Student: The target is a thioredoxin-like fold domain-containing protein from Acidobacteriota.

Target sequence: MLLRKRVVAGLFALALSTPLMHAQFSGQSPRDNFRDTSILRPPAGSKVAIIVFEDLGCPACAKAHPYEQEVQKSTGATLVRYDFPLEGHIWTFDGAVAARYIQDKINPKLADQFRSDVFASQMQISNREDLHAYTDKWLKAHGQNPPFVMDPGGKLAAEVKADYDLGRRLNVEYTPTIVVVTKDHYQVISGTASLNFDPGNLQRATEAAVAQTKSAPAHAAAAKKTSAH

Starting minibinder: MVDLKEFQEKVIDLSYYRQTKDEEEIDKDEVLEVAKYFLEYSPEVLEWLKEKADYLSEKQKKEDISELLEFYDWVKKEYEKLEEEEEEE

The predicted pose of the binder on its target:
């Protein structure tokens, strides 16, 4: 699902405003180095989302993961995950492919569980052979038979590459990159050199974003699609 | 009978090659060797999936066989292409 671009209210704003001020719901985030921010929007049907670019082998991602789930549950915000397997992490691409296999061939709830379990077990996975053995064991433990070979046609790998490419167009430089978004604004929670993940910041920013979308003025602009670029 | 684990590992190697061949320098001789192995033993493995893989459901057998057949076609074309490039050089 493509994220819609920012919507500008009326011609008075000219909407060609500088990227002077990023959306901010709680506290001040440092400037980011993002480029194509068109994907920093909630998916259709959602007013607030938490967007995460993550790598299954990243220790900081593993730490953030349960807090992302907790904030989703407590606020009702939509959690949107993009795979961003880091080039130096030799098994995490395969891990993302396995998660998508489970999502597409079995069900999304089981795939979420797999990702959580991989994050919790990442220190026991050292290479591609370990990941493949972990995945087979995990599937069997969850009443599933592993496929003879995972994704030989490369379709799921292409989906992982598409997520990675989105992160590259955004200029994701760190995992986890975590951003709270509405249709008009975003706030960076993690993903800059100067900003460490803080669960409290995620909670407060998400709560504030939800509150702001409920109190929108009566003259709010129609939902729009289009960014300048 | 072919070593099924070894065959699976060769499929993984070729799948990795398929994903990365435009981005990385590739040892073409290694790819040709692995592709030749895969093409030679795929019929035996496909028959084993049909007749002996009792732990798989019929739906899963059908899906795994279909995916391997599609992969076989790709590997065969890639093998022929790489052989032609080697002869021209």
């Amino acid at each position: 699902m493509l994220l819609r671009k920012r919507v500008v209210a009326g011609l008075f704003a000219l909407a060609l405003s500088t990227p002077l001020m990023h959306a901010q719901f709680s506290g001040q985030s440092p400037r980011d180095n993002f480029r194509d921010t068109s994907i920093l929007r909630p998916p259709a049907g959602s007013k607030v989302a938490i967007i995460v670019f993550e790598d299954l082998g990243c220790p900081a991602c593993a730490k953030a993961h349960p807090y992302e789930q907790e904030v989703q549950k407590s606020t009702g915000a939509t959690l949107v995950r993009y795979d961003f397997p880091l080039e130096g992490h030799i098994w995490t691409f395969d891990g993302a492919v396995a998660a998508r296999y489970i999502q597409d061939k079995i069900n999304p709830k089981l795939a979420d569980q797999f990702r959580s379990d991989v994050f919790a077990s990442q220190m026991q996975i050292s290479n591609r052979e370990d990941l493949h053995a972990y995945t087979d064991k995990w599937l069997k433990a969850h009443g599933q038979n592993p496929p003879f070979v995972m994704d030989p046609g490369g379709k799921l790998a292409a989906e992982v590459k598409a997520d990675y490419d989105l992160g590259r167009r955004l200029n994701v430089e760190y995992t986890p990159t975590i951003v709270v978004v509405t249709k008009d604004h975003y706030q960076v929670i993690s993903g800059t050199a100067s900003l460490n993940f803080d669960p409290g910041n995620l909670q407060r920013a998400t709560e504030a974003a939800v509150a702001q979308t409920k109190s929108a003025p009566a003259h709010a602009a129609a939902a729009k699609k289009t960014s300048a670029h | 009978m072919v070593d099924l684990k070894e065959f699976q590992e060769k499929v993984i190697d070729l799948s990795y090659y398929r994903q990365t061949k435009d981005e990385e320098e590739i040892d073409k001789d290694e790819v040709l060797e692995v592709a030749k192995y895969f093409l030679e033993y795929s019929p035996e493995v496909l028959e084993w999936l049909k007749e002996k893989a009792d732990y798989l459901s019929e739906k899963q057998k059908k899906e795994d066989i279909s995916e391997l057949l599609e992969f076989y076609d790709w590997v065969k074309k890639e093998y022929e292409k790489l052989e032609e490039e080697e002869e021209e050089e």

All structures and binding effects discussed here are computed, not measured. What happens with binder mutations Ser15 to Ala and Gln19 to Tyr?

Tutor: This mutant is predicted to bind more weakly, so the starting design remains the parent. In the binder's first helix, Ala15 still grazes target Asp151, while position 19 trades target Ala157 for Gly154 and Ala158. The binder shifts, gaining contacts along that helix but losing some packing on the target's Pro147 to Val149 loop, which may matter more.

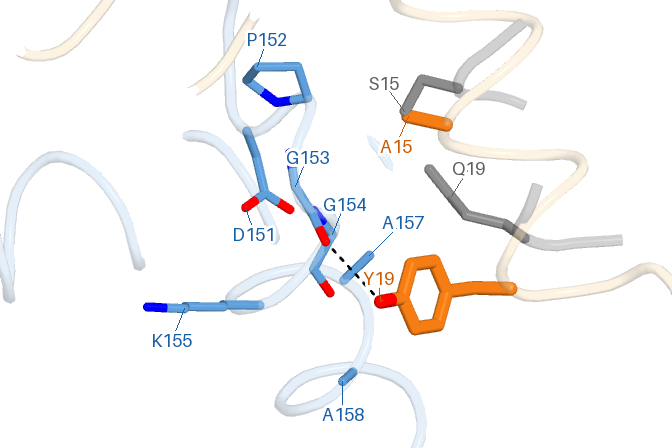
Ser15 to Ala and Gln19 to Tyr near target Asp151, Gly154 and Ala157, with old side chains gray, new ones orange and target residues blue. Dashes in these pictures mark polar contacts in a single prediction; only those that persist from model to model count as bonds in the text.

Student: What about Gln8 to Val with Glu63 to Gln?

Tutor: The modelled interaction gets much weaker, and no reliable pose emerges. The parent's Gln8 lies against target Phe148 and Val149 and hydrogen-bonds to the Phe148 backbone, whereas Glu63 only brushes target Lys105. Valine's side chain cannot make that bond, a plausible cause, though neither mutation is tested alone.

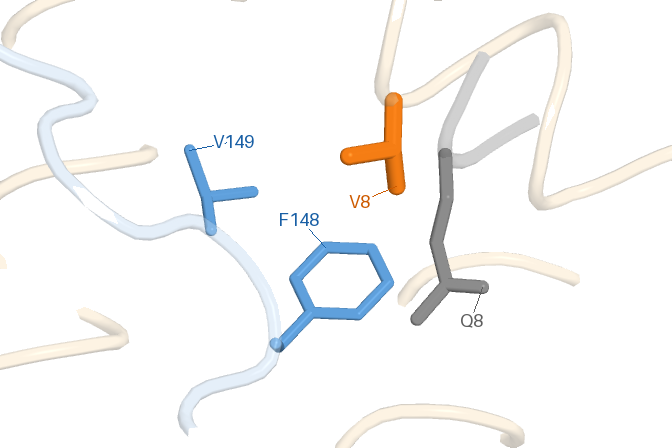
Gln8 to Val beside target Phe148 and Val149.

Student: And Gln8 to Phe with Glu67 to Lys?

Tutor: That pair is predicted to be strongly deleterious, leaving the binder's placement uncertain. Position 8 again loses its polar tip. In the third helix, Glu67 forms a salt bridge with target Lys105, so a lysine there may be repelled.

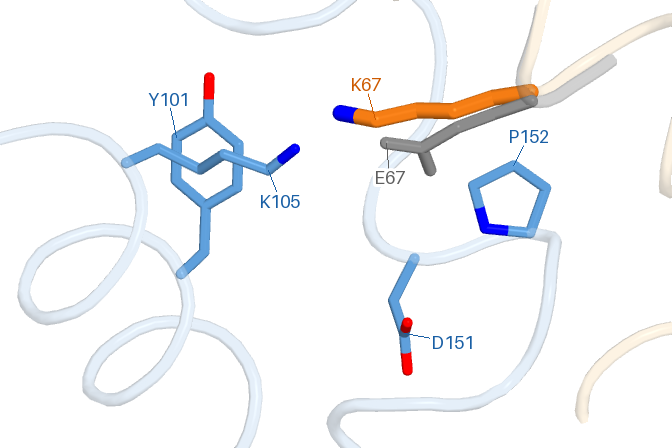
Glu67 to Lys, overlaid on the parent's pose, near target Lys105 and Pro152.

Student: How do Asp64 to Lys and Glu67 to Asp fare?

Tutor: The mutant is predicted to bind more tightly and becomes the parent. Where Asp64 meets target Pro147 and the Phe148 backbone, the longer Lys64 hydrogen-bonds to target Asn145 and the Pro146 backbone. Asp67 gives up the salt bridge but stays against target Pro152. As the pose shifts, binder Gln8 moves its hydrogen bond to the target's Pro147 backbone, and binder Arg18 switches from the backbone of target Gly153 to that of Asp151 and Pro152. The loop's carbonyl oxygens seem to suit long hydrogen-bond donors.

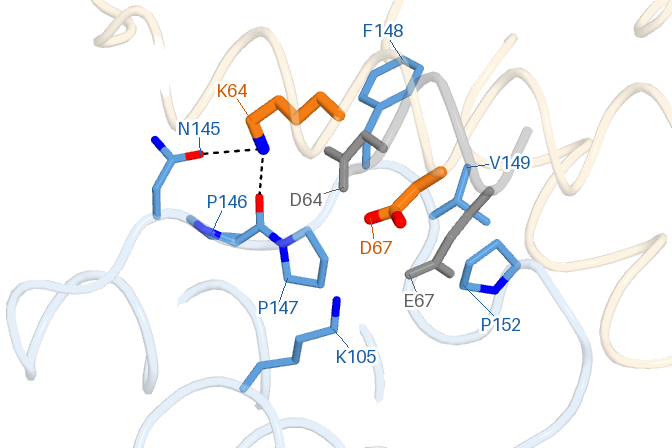
Asp64 to Lys and Glu67 to Asp with target Lys105, Asn145, Pro146 and Pro152.

Student: What do Asp67 to Gly and Glu70 to Phe do?

Tutor: They weaken the modelled interaction and are dropped. Phe70 covers target Pro152 and Gly153 as the glutamate does, but Gly67 keeps only a glancing contact with Pro152 and Val149. Binder Gln8 and Lys64 each lose a hydrogen bond, perhaps because glycine loosens the helix.

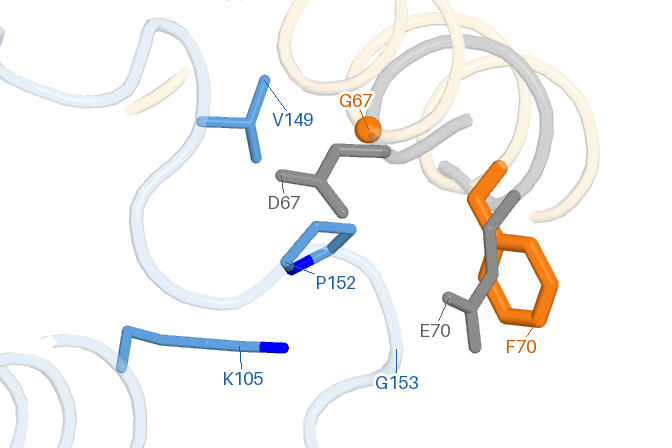
Asp67 to Gly and Glu70 to Phe near target Val149, Pro152 and Gly153.

Student: Suppose we change Arg18 to Lys and Gln19 to His?

Tutor: Predicted binding is far weaker, with no dependable pose. In the parent, Gln19 rests on target Phe93 and Arg18 bonds to the backbone of both target Asp151 and Pro152. Lysine keeps the charge but may not span those sites as arginine's broad guanidinium group can. His19 could also contribute.

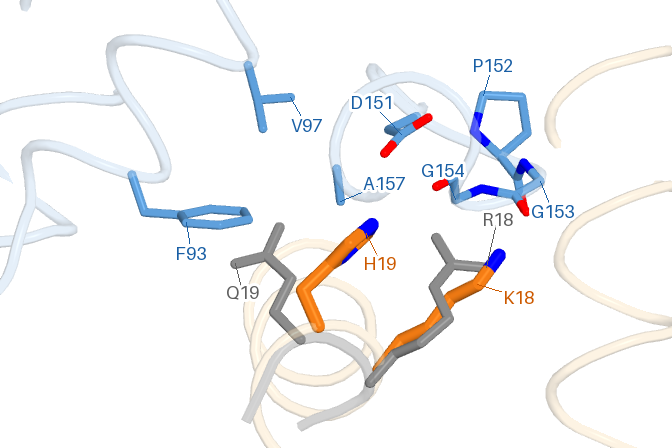
Arg18 to Lys and Gln19 to His, overlaid on the parent's pose, with target Phe93, Asp151 and Pro152.

Student: What about Gln8 to Lys with Ile65 to Val?

Tutor: This pair is predicted to be beneficial, and both mutations carry forward. Lys8 keeps the hydrogen bond to the target's Pro147 backbone, adds a salt bridge with target Asp136 and lies against target Phe148. Neither residue at position 65 makes a lasting target contact, so lysine, with its hydrocarbon stem and charged tip, is the likelier contributor.

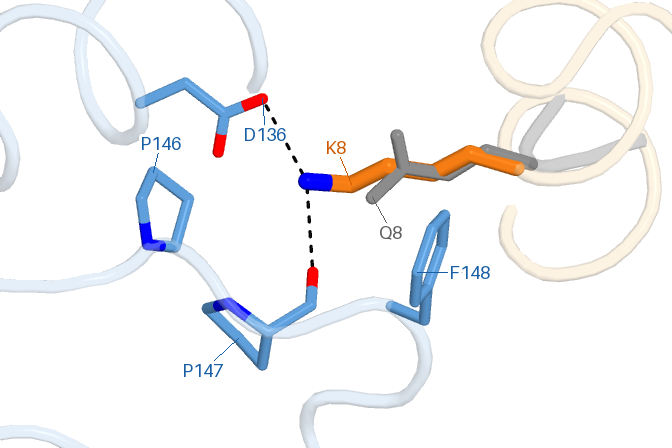
Gln8 to Lys among target Asp136, Pro147 and Phe148.

Student: And Leu49 to Phe with Tyr72 to Lys?

Tutor: The mutant is predicted to bind much more weakly, and its position on the target is unresolved. The parent's Leu49, in the second helix, touches target Phe148, while Tyr72 has no consistent target contact. Either mutation might disturb the binder's own packing, but the contacts do not settle it.

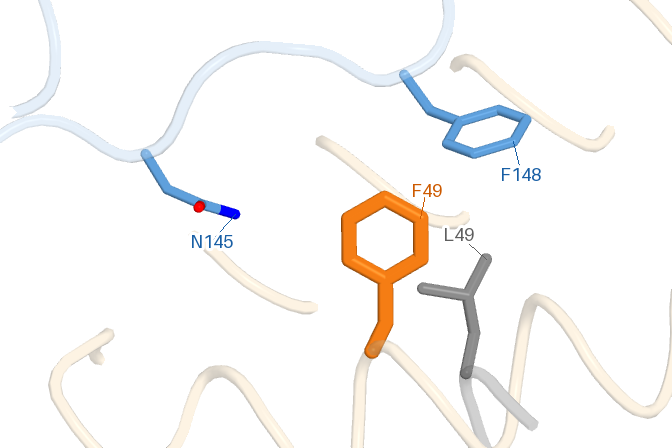
Leu49 to Phe near target Asn145 and Phe148.

Student: How about Gln19 to Tyr with Leu49 to Ile?

Tutor: The modelled interaction gets far weaker. Tyr19 still meets target Phe93, but the hydrogen bond that this parent's Gln19 backbone makes to target Lys161 disappears. Ile49 loses leucine's contact with target Phe148, possibly because it branches closer to the backbone. A new salt bridge from binder Asp13 to target Arg128 does not compensate.

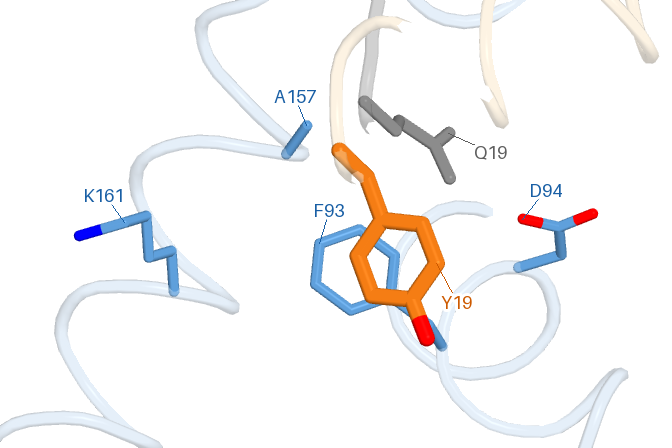
Gln19 to Tyr beside target Phe93 and Lys161.

Student: What comes of Tyr55 to Asn and Leu68 to Asn?

Tutor: Together they are predicted to be highly deleterious, and no trustworthy pose results. The parent's Tyr55, in a loop, only skims target Asn145, as Leu68 does target Val149. Such light contacts explain little, though a polar residue at 68 might unsettle the binder's hydrophobic core.

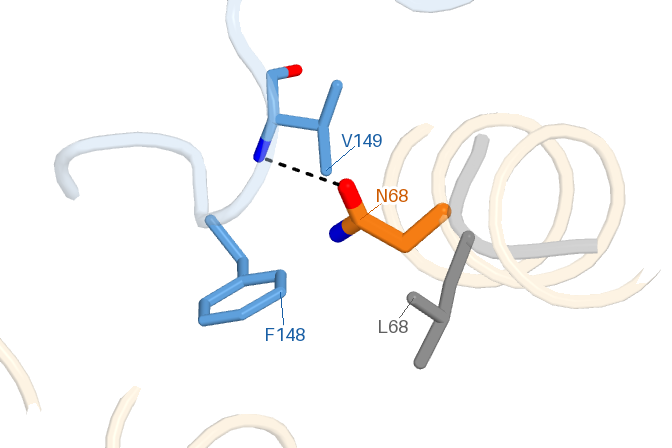
Leu68 to Asn near target Phe148 and Val149.

Student: And Lys64 to Ile with Val65 to Ile?

Tutor: Binding is predicted to weaken sharply. Isoleucine cannot replace the hydrogen bond from Lys64 to the target's Pro146 backbone, and in the shifted pose it has no stable target contact. Position 65 merely regains its original residue, still off the interface, so suspicion falls on 64.

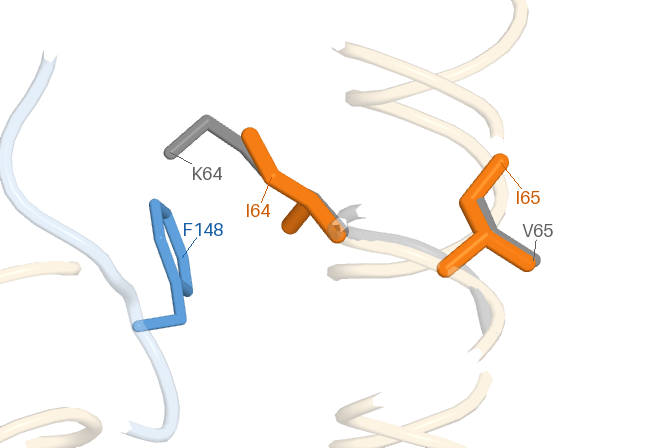
Lys64 to Ile and Val65 to Ile with target Phe148, the parent overlaid on the mutant's pose.

Student: What happens with Gln19 to Glu and Phe71 to Tyr?

Tutor: This mutant is expected to bind far more weakly and cannot be placed with confidence. The parent's Phe71 sits against target Val149 and Pro152, where a hydroxyl may be costly to bury. Glu19 would put a charge beside target Phe93. Either could be responsible.

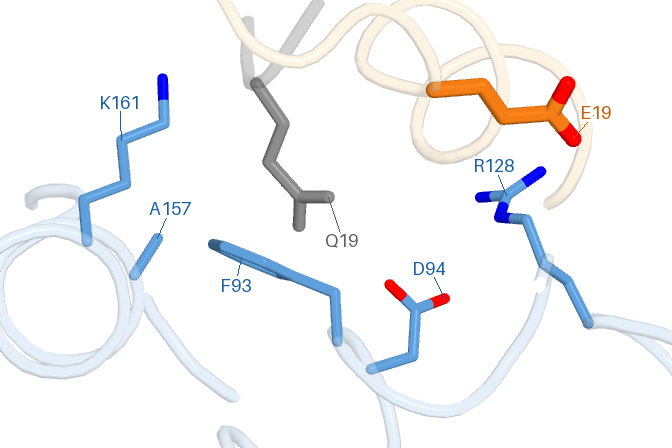
Gln19 to Glu, overlaid on the parent's pose, near target Phe93, Asp94 and Lys161.

Student: How do Val11 to Ile and Arg18 to Ser compare with the parent?

Tutor: They make the modelled interaction much weaker, with no convincing pose. Serine is probably too short to reproduce arginine's bonds to the target's Asp151 and Pro152 backbone. Isoleucine might also crowd target Val149, which Val11 already touches.

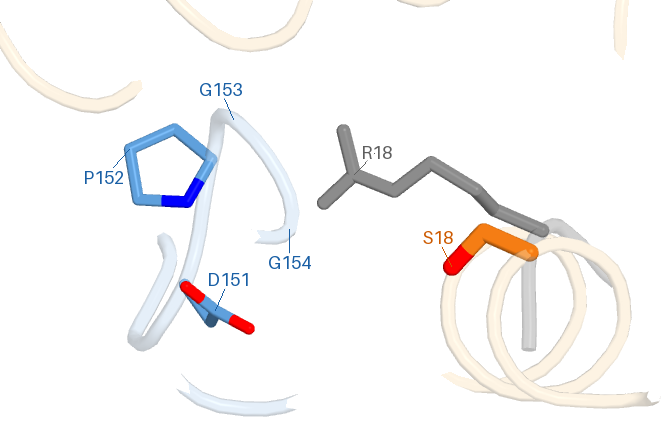
Arg18 to Ser beside the target's Asp151 to Gly154 segment.

Student: What about Gln19 to Asn with Leu49 to Phe?

Tutor: The mutant is predicted to bind more tightly and takes over as parent. Asn19 retains the contact with target Phe93 and its own backbone's bond to target Lys161. Phe49 meets target Phe148 as leucine does, perhaps more snugly, and binder Asp13 gains a salt bridge with target Arg128. Neither mutation can take sole credit, but Phe49 being tolerated here suggests that Tyr72 to Lys is the problem in the earlier pairing.

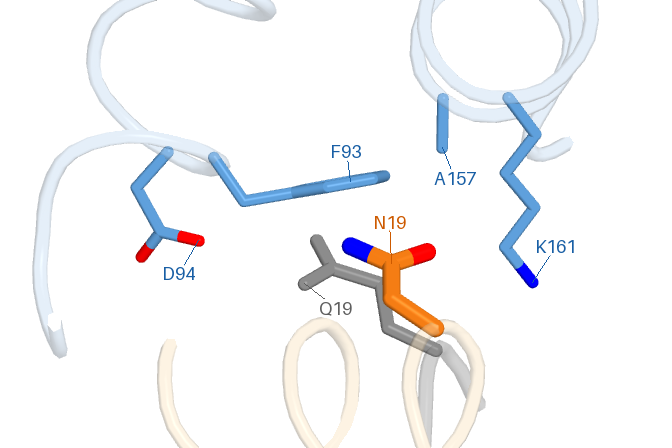
Gln19 to Asn beside target Phe93 and Lys161.

Student: And Tyr55 to Met with Leu68 to Met?

Tutor: The pair is predicted to be deleterious, so the parent stays. Met68 keeps leucine's contact with target Val149 and adds Phe148, while position 55 has no regular target contact either way. The contacts do not explain the loss.

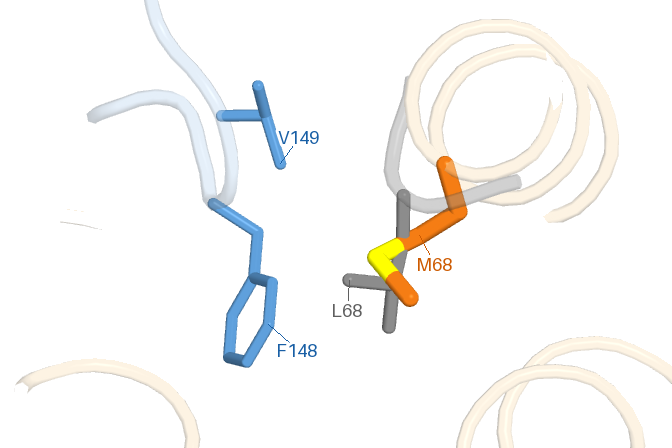
Leu68 to Met against target Phe148 and Val149.

Student: Which design is best overall?

Tutor: The one combining Gln8 to Lys, Gln19 to Asn, Leu49 to Phe, Asp64 to Lys, Ile65 to Val and Glu67 to Asp. It is predicted to bind far more tightly than the start, with a confidently modelled interface.

Its sequence: MVDLKEFKEKVIDLSYYRNTKDEEEIDKDEVLEVAKYFLEYSPEVLEWFKEKADYLSEKQKKEKVSDLLEFYDWVKKEYEKLEEEEEEE

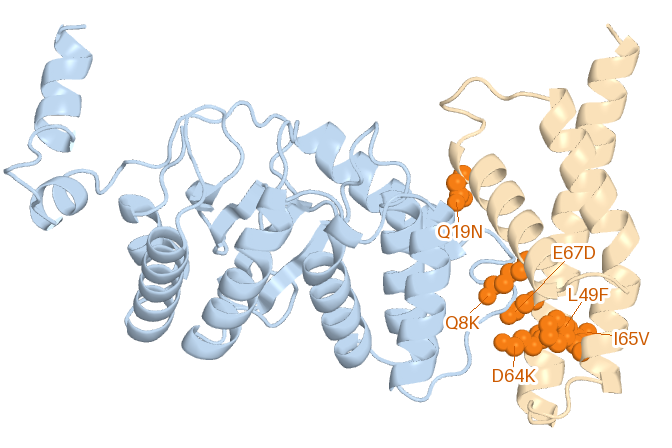
The final complex, with the target pale blue, the binder pale orange and side chains that differ from the start as orange spheres.

Student: So what does this target want from a binder?

Tutor: The predictions favor hydrophobic side chains around its loop: binder Phe7, Val45 and Phe49 on target Phe148, and binder Val11, Leu68 and Phe71 on target Val149. They also favor long donors that reach the loop's backbone, namely binder Lys8, Arg18 and Lys64, with Lys8 also pairing with target Asp136. Against the target's helices, they prefer a neutral amide at binder position 19 beside Phe93.

Since the mutations come in pairs, the warnings are tentative. In the binder, avoid nonpolar residues at 8 and 64, shorter ones at 18, aromatic or acidic ones at 19, isoleucine at 49, glycine or lysine at 67, and added polarity at 68, 71 or 72.